# A nanobody against ribosomal protein bL12

A proline sits in a loop of ribosomal protein bL12 from *Vesicomyosocius okutanii*, just ahead of a strand of valines and isoleucine bordered by charged residues. This surface was the site for a designed nanobody. All structures and binding outcomes here were computed by a model, not measured.

Target sequence: MAKLTNEDILNAIADMSVIDVVELVSAMEEKFGVSATAVTPVAVVADVDNTVVEKDEFDIMLTSFGEKKVAVIKAVRSITGLGLKESKDMVESAPVVIKESASKIEAEDIERQLKEVGASVELK

Starting nanobody: QVQLVESGGGLVQAGGSLRLSCAASESLSNLAQVGWFRQAPGPEREFVATILLRKDDEYYRNSVKGRFTISRDNAKNTVYLQMNNMKPEDTAVYYCAAIEKDRYKGYYIFSYWGQGTQVTVSS

Structure prediction before any mutation:
């Protein structure tokens, strides 16, 4: 049973062009379900005039509490740690921004939890 | 502390127009969102219109869409609600409310409310 060492992987990567490395990073992101854009500096991409930059910060907008207002209030309390009054006030104020500049993972998790209880949510 | 002062309410005939103003005591750049709510006789305030100040996204209650327009003037630290083609159903006390950026570390709520301005639409 042969195991790849870190050195074997580094040697293979050392023979790759910058474009090949970018493609490898994209494949790793898909395989591992994470974003590695913090490691691939924007400066490397600057020589390719590609203006499409993936968002990694999202504003979370509660657009409607739907049919299950009480369940949405409970979910907001669980997500935010706010008190009952503050959570009720937030939900009743929809459409309302509930958080700015959330990470993609956090924003999608919050969106999922709120949609599960019948709320409408937009990530901006 | 952010203070909000509404003005521009009053009596208008059905089909008429009014423009409400919400003057903030601080720069609008300190706010995440400003919204208009109204309360007719009944237990709860209802949403009318709101503007997200970061990107100028606007949201409207369905019953006022196409008739009401929210806007802002950064130089005057003021948010406006232009109300056109008004109906008796629009009669209410209108409140301006604001969300200050970063008040509850990472989560926002409407923390500042004006005193309200009466709008009455006669038929």
């Amino acid at each position: 049973m042969a195991k790849l060492t870190n050195e074997d992987i580094l040697n293979a990567i050392a023979d790759m062009s910058v474009i090949d490395v970018v493609e490898l990073v994209s494949a790793m992101e898909e395989k591992f379900g994470v974003s590695a854009t913090a490691v691939t500096p924007v400066a490397v991409v600057a020589d390719v005039d590609n203006t499409v930059v993936e968002k990694d910060e999202f504003d979370i907008m509660l657009t409607s509490f739907g049919e299950k207002k009480v369940a949405v209030i409970k979910a907001v309390r669980s997500i935010t740690g706010l008190g009952l009054k503050e959570s009720k006030d937030m939900v009743e104020s929809a459409p309302v921004v509930i958080k700015e500049s959330a990470s993609k993972i956090e924003a999608e998790d919050i969106e999922r939890q709120l949609k599960e209880v019948g709320a409408s949510v937009e990530l901006k | 502390q952010v203070q909000l002062v509404e003005s521009g309410g009053g009596l208008v005939q059905a089909g008429g127009s009014l423009r409400l103003s919400c003057a903030a005591s601080e720069s609008l750049s300190n706010l995440a969102q400003v919204g208009w709510f109204r309360q007719a006789p009944g237990p709860e305030r209802e949403f009318v219109a709101t503007i997200l100040l970061r990107k100028d996204d606007e949201y409207y209650r369905n019953s006022v869409k196409g008739r009401f327009t929210i806007s802002r003037d950064n130089a005057k630290n003021t948010v406006y609600l232009q109300m056109n083609n008004m109906k008796p159903e629009d009669t209410a006390v209108y409140y301006c409310a604001a969300i200050e950026k970063d008040r509850y570390k990472g989560y926002y709520i409407f923390s500042y409310w004006g005193q309200g301005t009466q709008v009455t639409v006669s038929s």

Numbering runs sequentially along each chain, without an antibody scheme. Mutations were always in the nanobody, and each variant was compared with the template, the best design up to that point.

## CDR3 beside the target's Thr80 and Lys99

The first variant combined Thr50 to Val in CDR2 with Tyr107 to Leu in CDR3, and predicted binding was far weaker. In the template, Thr50 grazed the target's Pro95, while Tyr107 lay against its Thr80 and Lys99. The variant had no reliable pose, and either mutation could have been responsible.

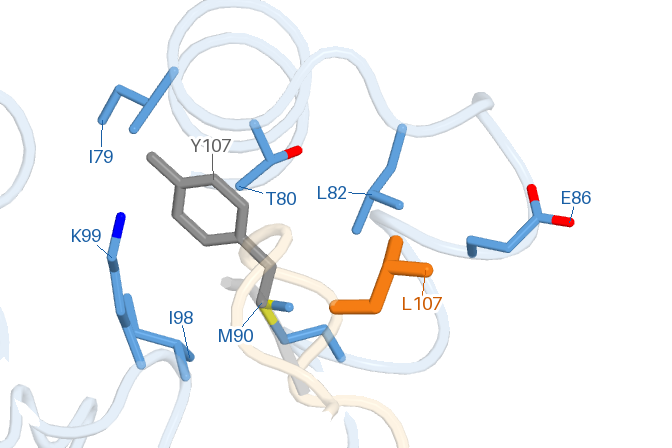
Tyr107 to Leu, overlaid on the template's pose near target Thr80 and Lys99, with the old side chain gray, the new one orange and target residues blue. Here and below, any dashes link polar atoms that lie close in one sampled model; some don't hold up in repeat predictions, and the text doesn't count them.

Tyr107 to Ile left predicted affinity about the same. Isoleucine met the target's Leu82 instead, and the backbone hydrogen bond from binder Tyr108 to target Ile98 disappeared. New CDR2 contacts, including a salt bridge from Arg54 to target Glu57, may have compensated.

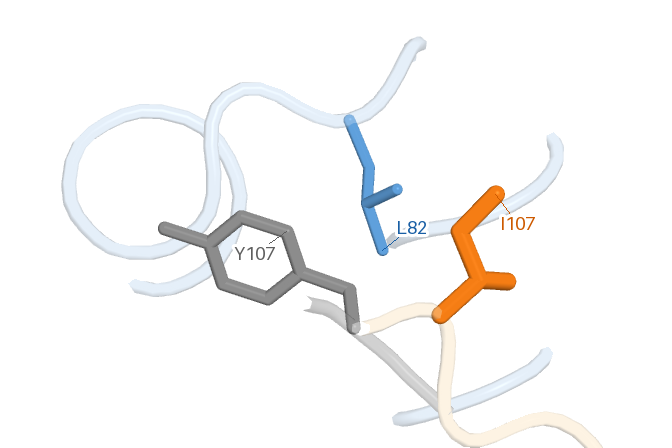
Tyr107 to Ile beside target Leu82, with the template overlaid on the variant's pose.

With Tyr107 to Gly, predicted affinity decreased. The same backbone bond was lost, and glycine only brushed the target's Leu82 and Met90, suggesting that the position needed some hydrophobic bulk.

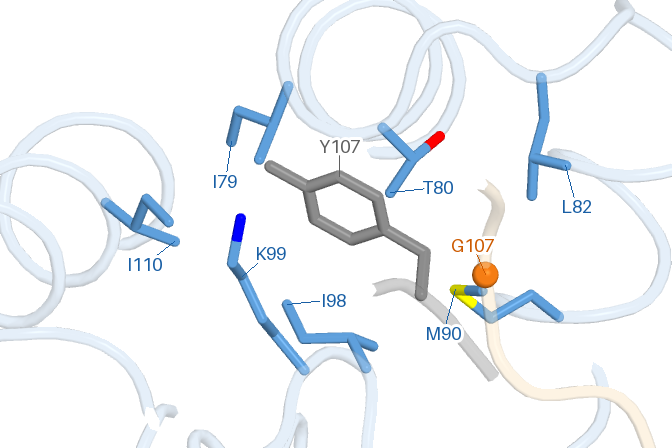
Tyr107 to Gly near target Thr80, Leu82, Met90 and Lys99.

Tyr107 to Phe made little difference to predicted binding. The ring still covered the target's Thr80 and Lys99 and also reached Met90 and Ile110, so the hydroxyl appeared dispensable. The starting design remained the template.

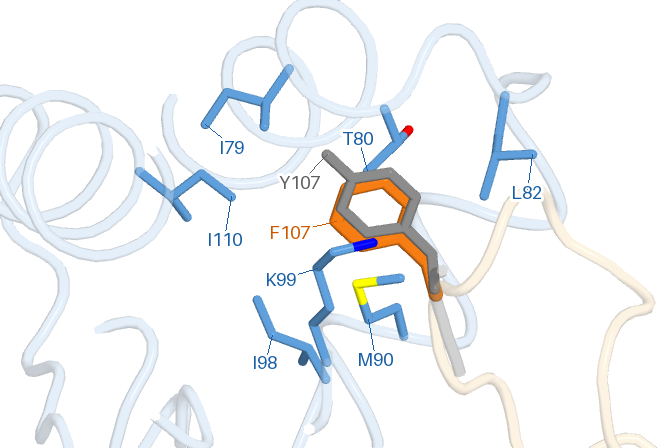
Tyr107 to Phe among target Thr80, Met90, Lys99 and Ile110.

## The target's Val97 and the charges around it

Ala32 to Ile, in CDR1, gave stronger predicted binding and was kept. Alanine had scarcely reached the target's Val97 and Glu100, whereas isoleucine packed against both. Filling that gap probably outweighed losses elsewhere, such as the hydrogen bond from binder Arg54 to target Ser101.

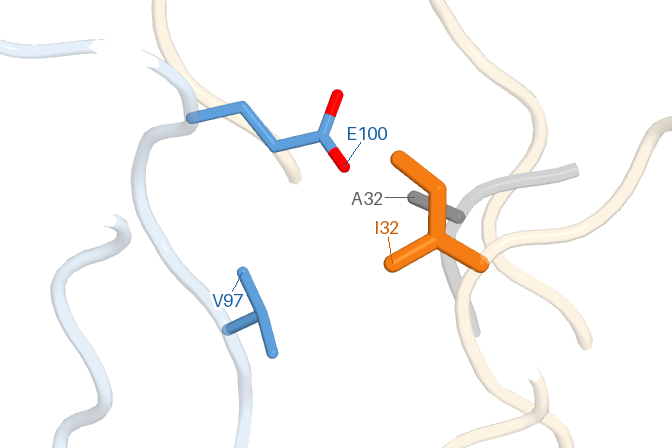
Ala32 to Ile beside target Val97 and Glu100.

Predicted affinity increased with Lys55 to Arg in CDR2, which joined the template. Lysine had made no lasting contact. Arginine took over the salt bridge to target Asp59 from binder Arg54 and rested against target Lys124, perhaps because its broad, flat guanidinium group could both pair and pack.

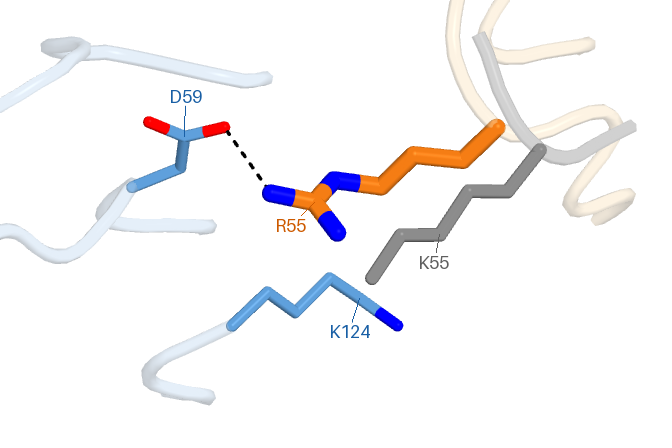
Lys55 to Arg near target Asp59 and Lys124.

Ile32 to Thr together with Thr50 to Ala made the nanobody far less likely to bind, by the model, which found no dependable pose. Ile32 had packed on the target's Glu100, and Thr50 had lightly touched its Pro95. Both side chains shrank, so their effects could not be separated.

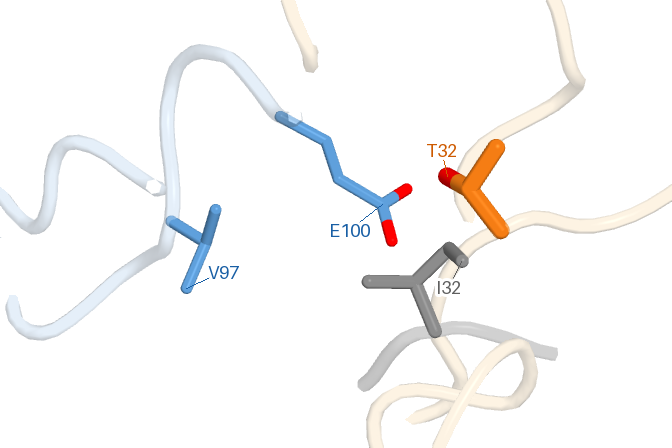
Ile32 to Thr near target Val97 and Glu100.

The nanobody's own Glu100 to Leu, in CDR3, strengthened predicted binding and was carried forward. Neither side chain touched the target consistently, although binder Gln33 gained packing on target Val96. The contacts offered no clear explanation.

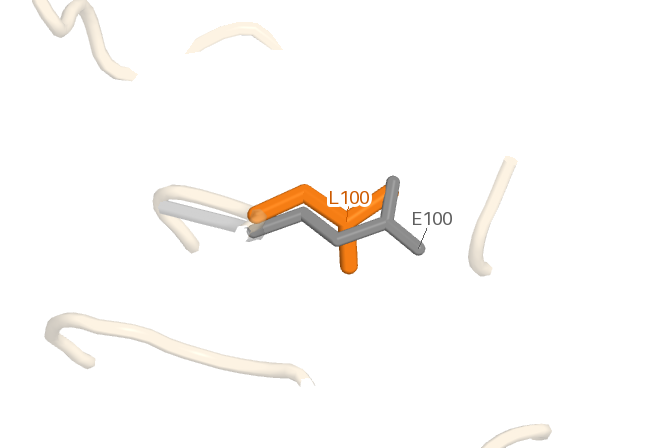
Binder Glu100 to Leu, with no target residue close enough to be drawn.

## The segment from Pro95 to Lys99

Gln33 to Val in CDR1, paired with Asp57 to Glu in CDR2, sharply decreased predicted affinity and left no reliable pose. Gln33 had hydrogen-bonded to the backbone of the target's Pro95 and Val97, which a valine side chain cannot do. Asp57 had formed a salt bridge with target Lys124, however, and lengthening it might also have mattered.

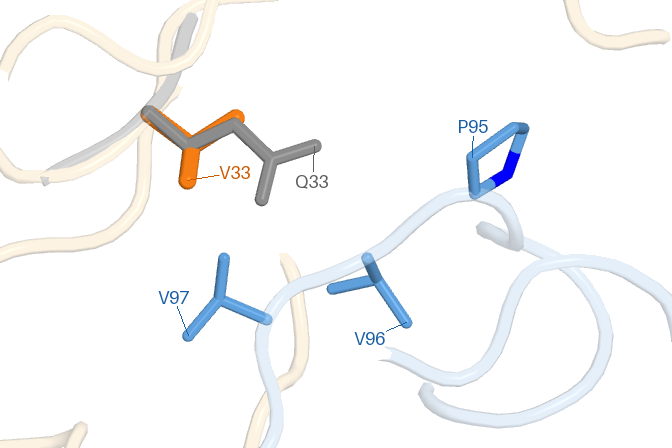
Gln33 to Val, overlaid on the template's pose at target Pro95, Val96 and Val97.

For Gln33 to Trp with Tyr107 to Thr, predicted binding was much weaker, again without a trustworthy pose. A bulky indole replaced the amide that bonded to the target's backbone, and a small polar residue replaced the ring on target Thr80, Lys99 and Ile110. Either could have been costly.

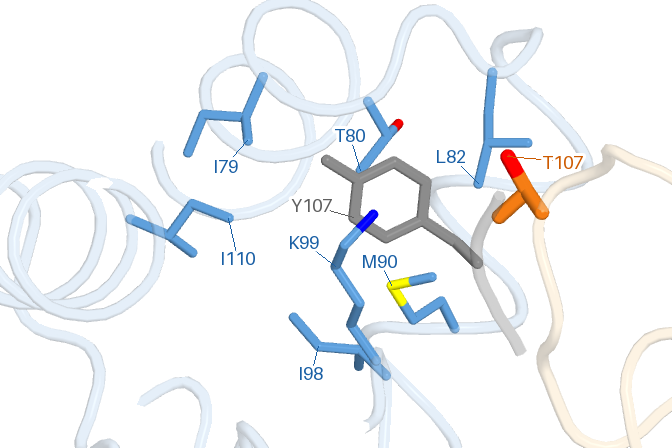
Tyr107 to Thr, overlaid on the template's pose near target Thr80, Lys99 and Ile110.

Tyr108 to Asn and Phe110 to Gln, both in CDR3, greatly decreased predicted affinity. Tyr108 had lain along the target from Val97 to Glu100, pairing backbones with Ile98, while Phe110 covered Ser93 and Val96. The new amides merely skimmed target Leu82 and Met90, and were probably poor partners for such a hydrophobic surface.

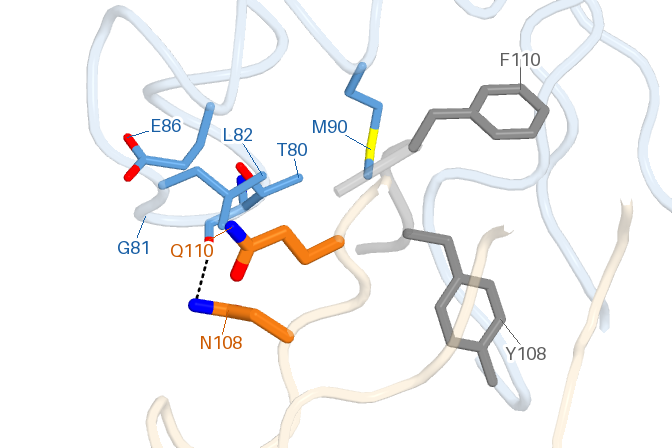
Tyr108 to Asn and Phe110 to Gln near target Leu82 and Met90, with the template overlaid on the variant's pose.

## CDR3 between the target's helices and strand

The combination of Gly106 to Asp and Ile109 to Tyr was more likely to bind, by the model, and became the template. Position 106 went from faint contact with target Lys99 to a backbone hydrogen bond with it. Tyr109 kept isoleucine's packing on target Glu86 and Met90 and extended it to Leu82. Either gain, or both, could have offset the contacts that binder Tyr108 lost.

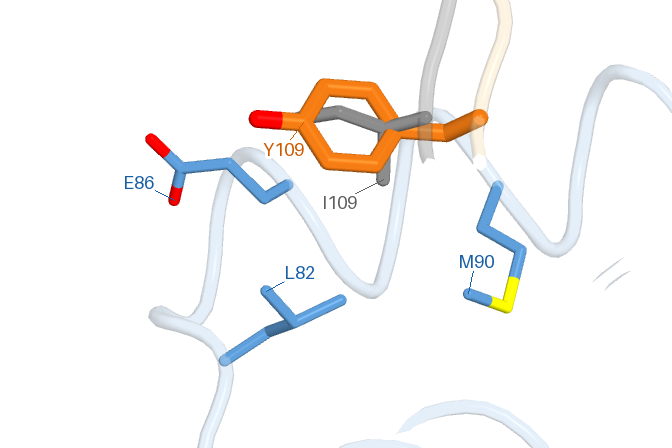
Ile109 to Tyr against target Leu82, Glu86 and Met90.

Asp106 to Arg left predicted affinity essentially unchanged, and aspartate stayed. The backbone bond survived even with a positive charge close to target Lys99, which suggested that charge mattered little here.

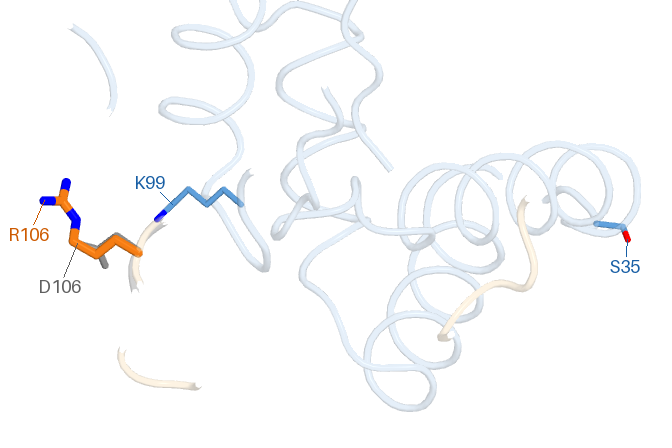
Asp106 to Arg near target Ser35 and Lys99.

## Both sides of the target's Val97

Leu52 to Val in CDR2 with Lys101 to Arg in CDR3 increased predicted affinity, and both were retained. Valine held on to the target's Met61 and Val97 but no longer reached Lys124. Arg101 formed a salt bridge with target Glu100, where lysine had made no stable contact. That bridge was a plausible cause, but neither mutation was tested alone.

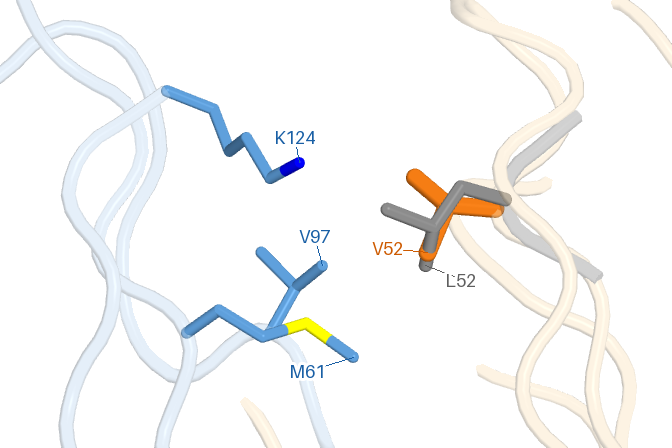
Leu52 to Val near target Met61, Val97 and Lys124.

After Gln33 to Ala, the nanobody was far less likely to bind, by the model, and had no credible pose. This single mutation removed the side chain that bonded to the backbone of target Pro95 and Val97 and packed on Val96. As in the earlier variants lacking Gln33, an anchor seemed to be missing.

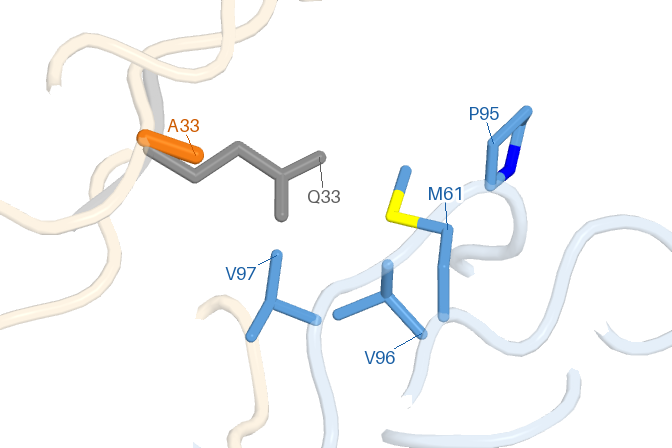
Gln33 to Ala, overlaid on the template's pose at target Pro95, Val96 and Val97.

Ile32 to Gly made predicted binding much weaker. Glycine gave up the packing on target Val97 and Glu100 and may also have loosened CDR1 next to Gln33.

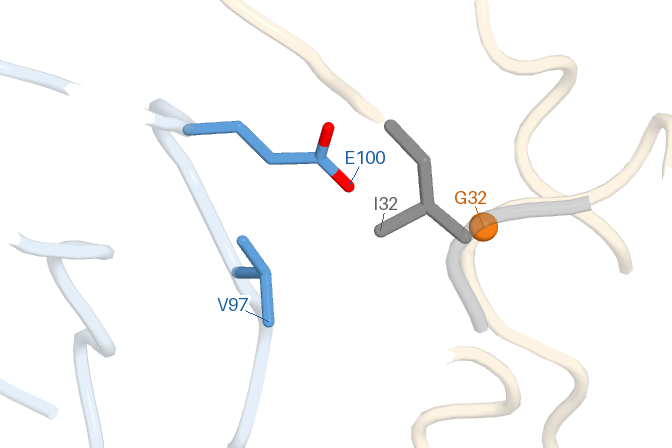
Ile32 to Gly beside target Val97 and Glu100.

## CDR3 at the target's Ile98 and Met90

Predicted affinity held steady with Tyr108 to Leu, so the template kept tyrosine. Leucine preserved the backbone bond and packing with target Ile98 and added Val97 and Lys99. A hydrophobic side chain apparently sufficed without a ring.

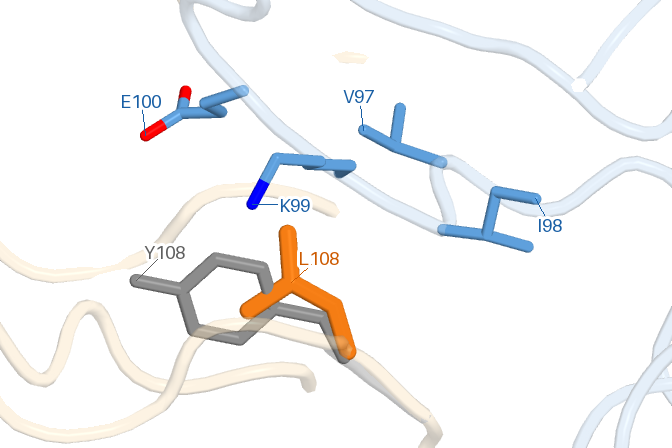
Tyr108 to Leu along target Val97, Ile98 and Lys99.

Tyr109 to Phe gave about the same predicted binding and was not adopted. Both rings packed on the target's Leu82, Glu86 and Met90, implying little role for the hydroxyl.

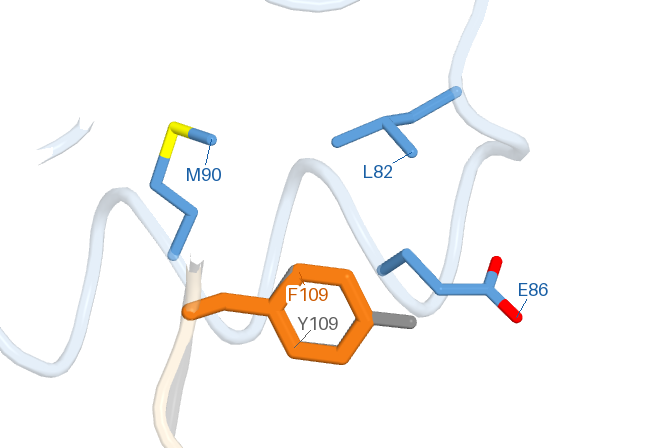
Tyr109 to Phe against target Leu82, Glu86 and Met90.

## What the target wants from a binder

The best design carried Ile32, Val52, Arg55, Leu100, Arg101, Asp106 and Tyr109. Its interface was confidently modelled, and its predicted binding was far stronger than at the start.

Final nanobody: QVQLVESGGGLVQAGGSLRLSCAASESLSNLIQVGWFRQAPGPEREFVATIVLRRDDEYYRNSVKGRFTISRDNAKNTVYLQMNNMKPEDTAVYYCAAILRDRYKDYYYFSYWGQGTQVTVSS

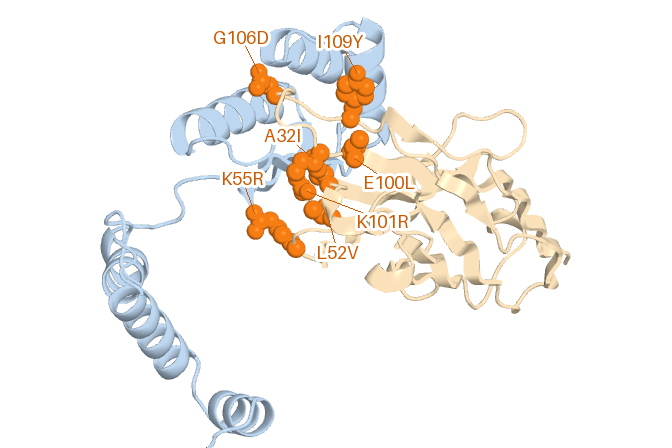
The final complex, with the target pale blue, the nanobody pale orange and the mutated side chains as orange spheres.

The predictions favored a binder that gripped the target's backbone from Pro95 to Ile98, through the Gln33 side chain and the main chain of position 108. Around this they favored hydrophobic packing: Ile32 and Val52 on target Val97, Tyr or Leu at 108 on Ile98, and Phe110 on Val96. Position 107 accepted Tyr, Phe or Ile, and either Tyr or Phe at 109 covered target Leu82 and Met90.

At the rim, the favored design paired Arg54 and Arg55 with target Asp59, Asp57 with target Lys124, and Arg101 with target Glu100. Position 106 tolerated either charge, and Leu was preferred to Glu at binder position 100 for unclear reasons.

The predictions argued against replacing Gln33, placing glycine at 32 or 107, or making 108 and 110 polar together. Changing Thr50 also warranted caution, although it was only tested alongside other mutations.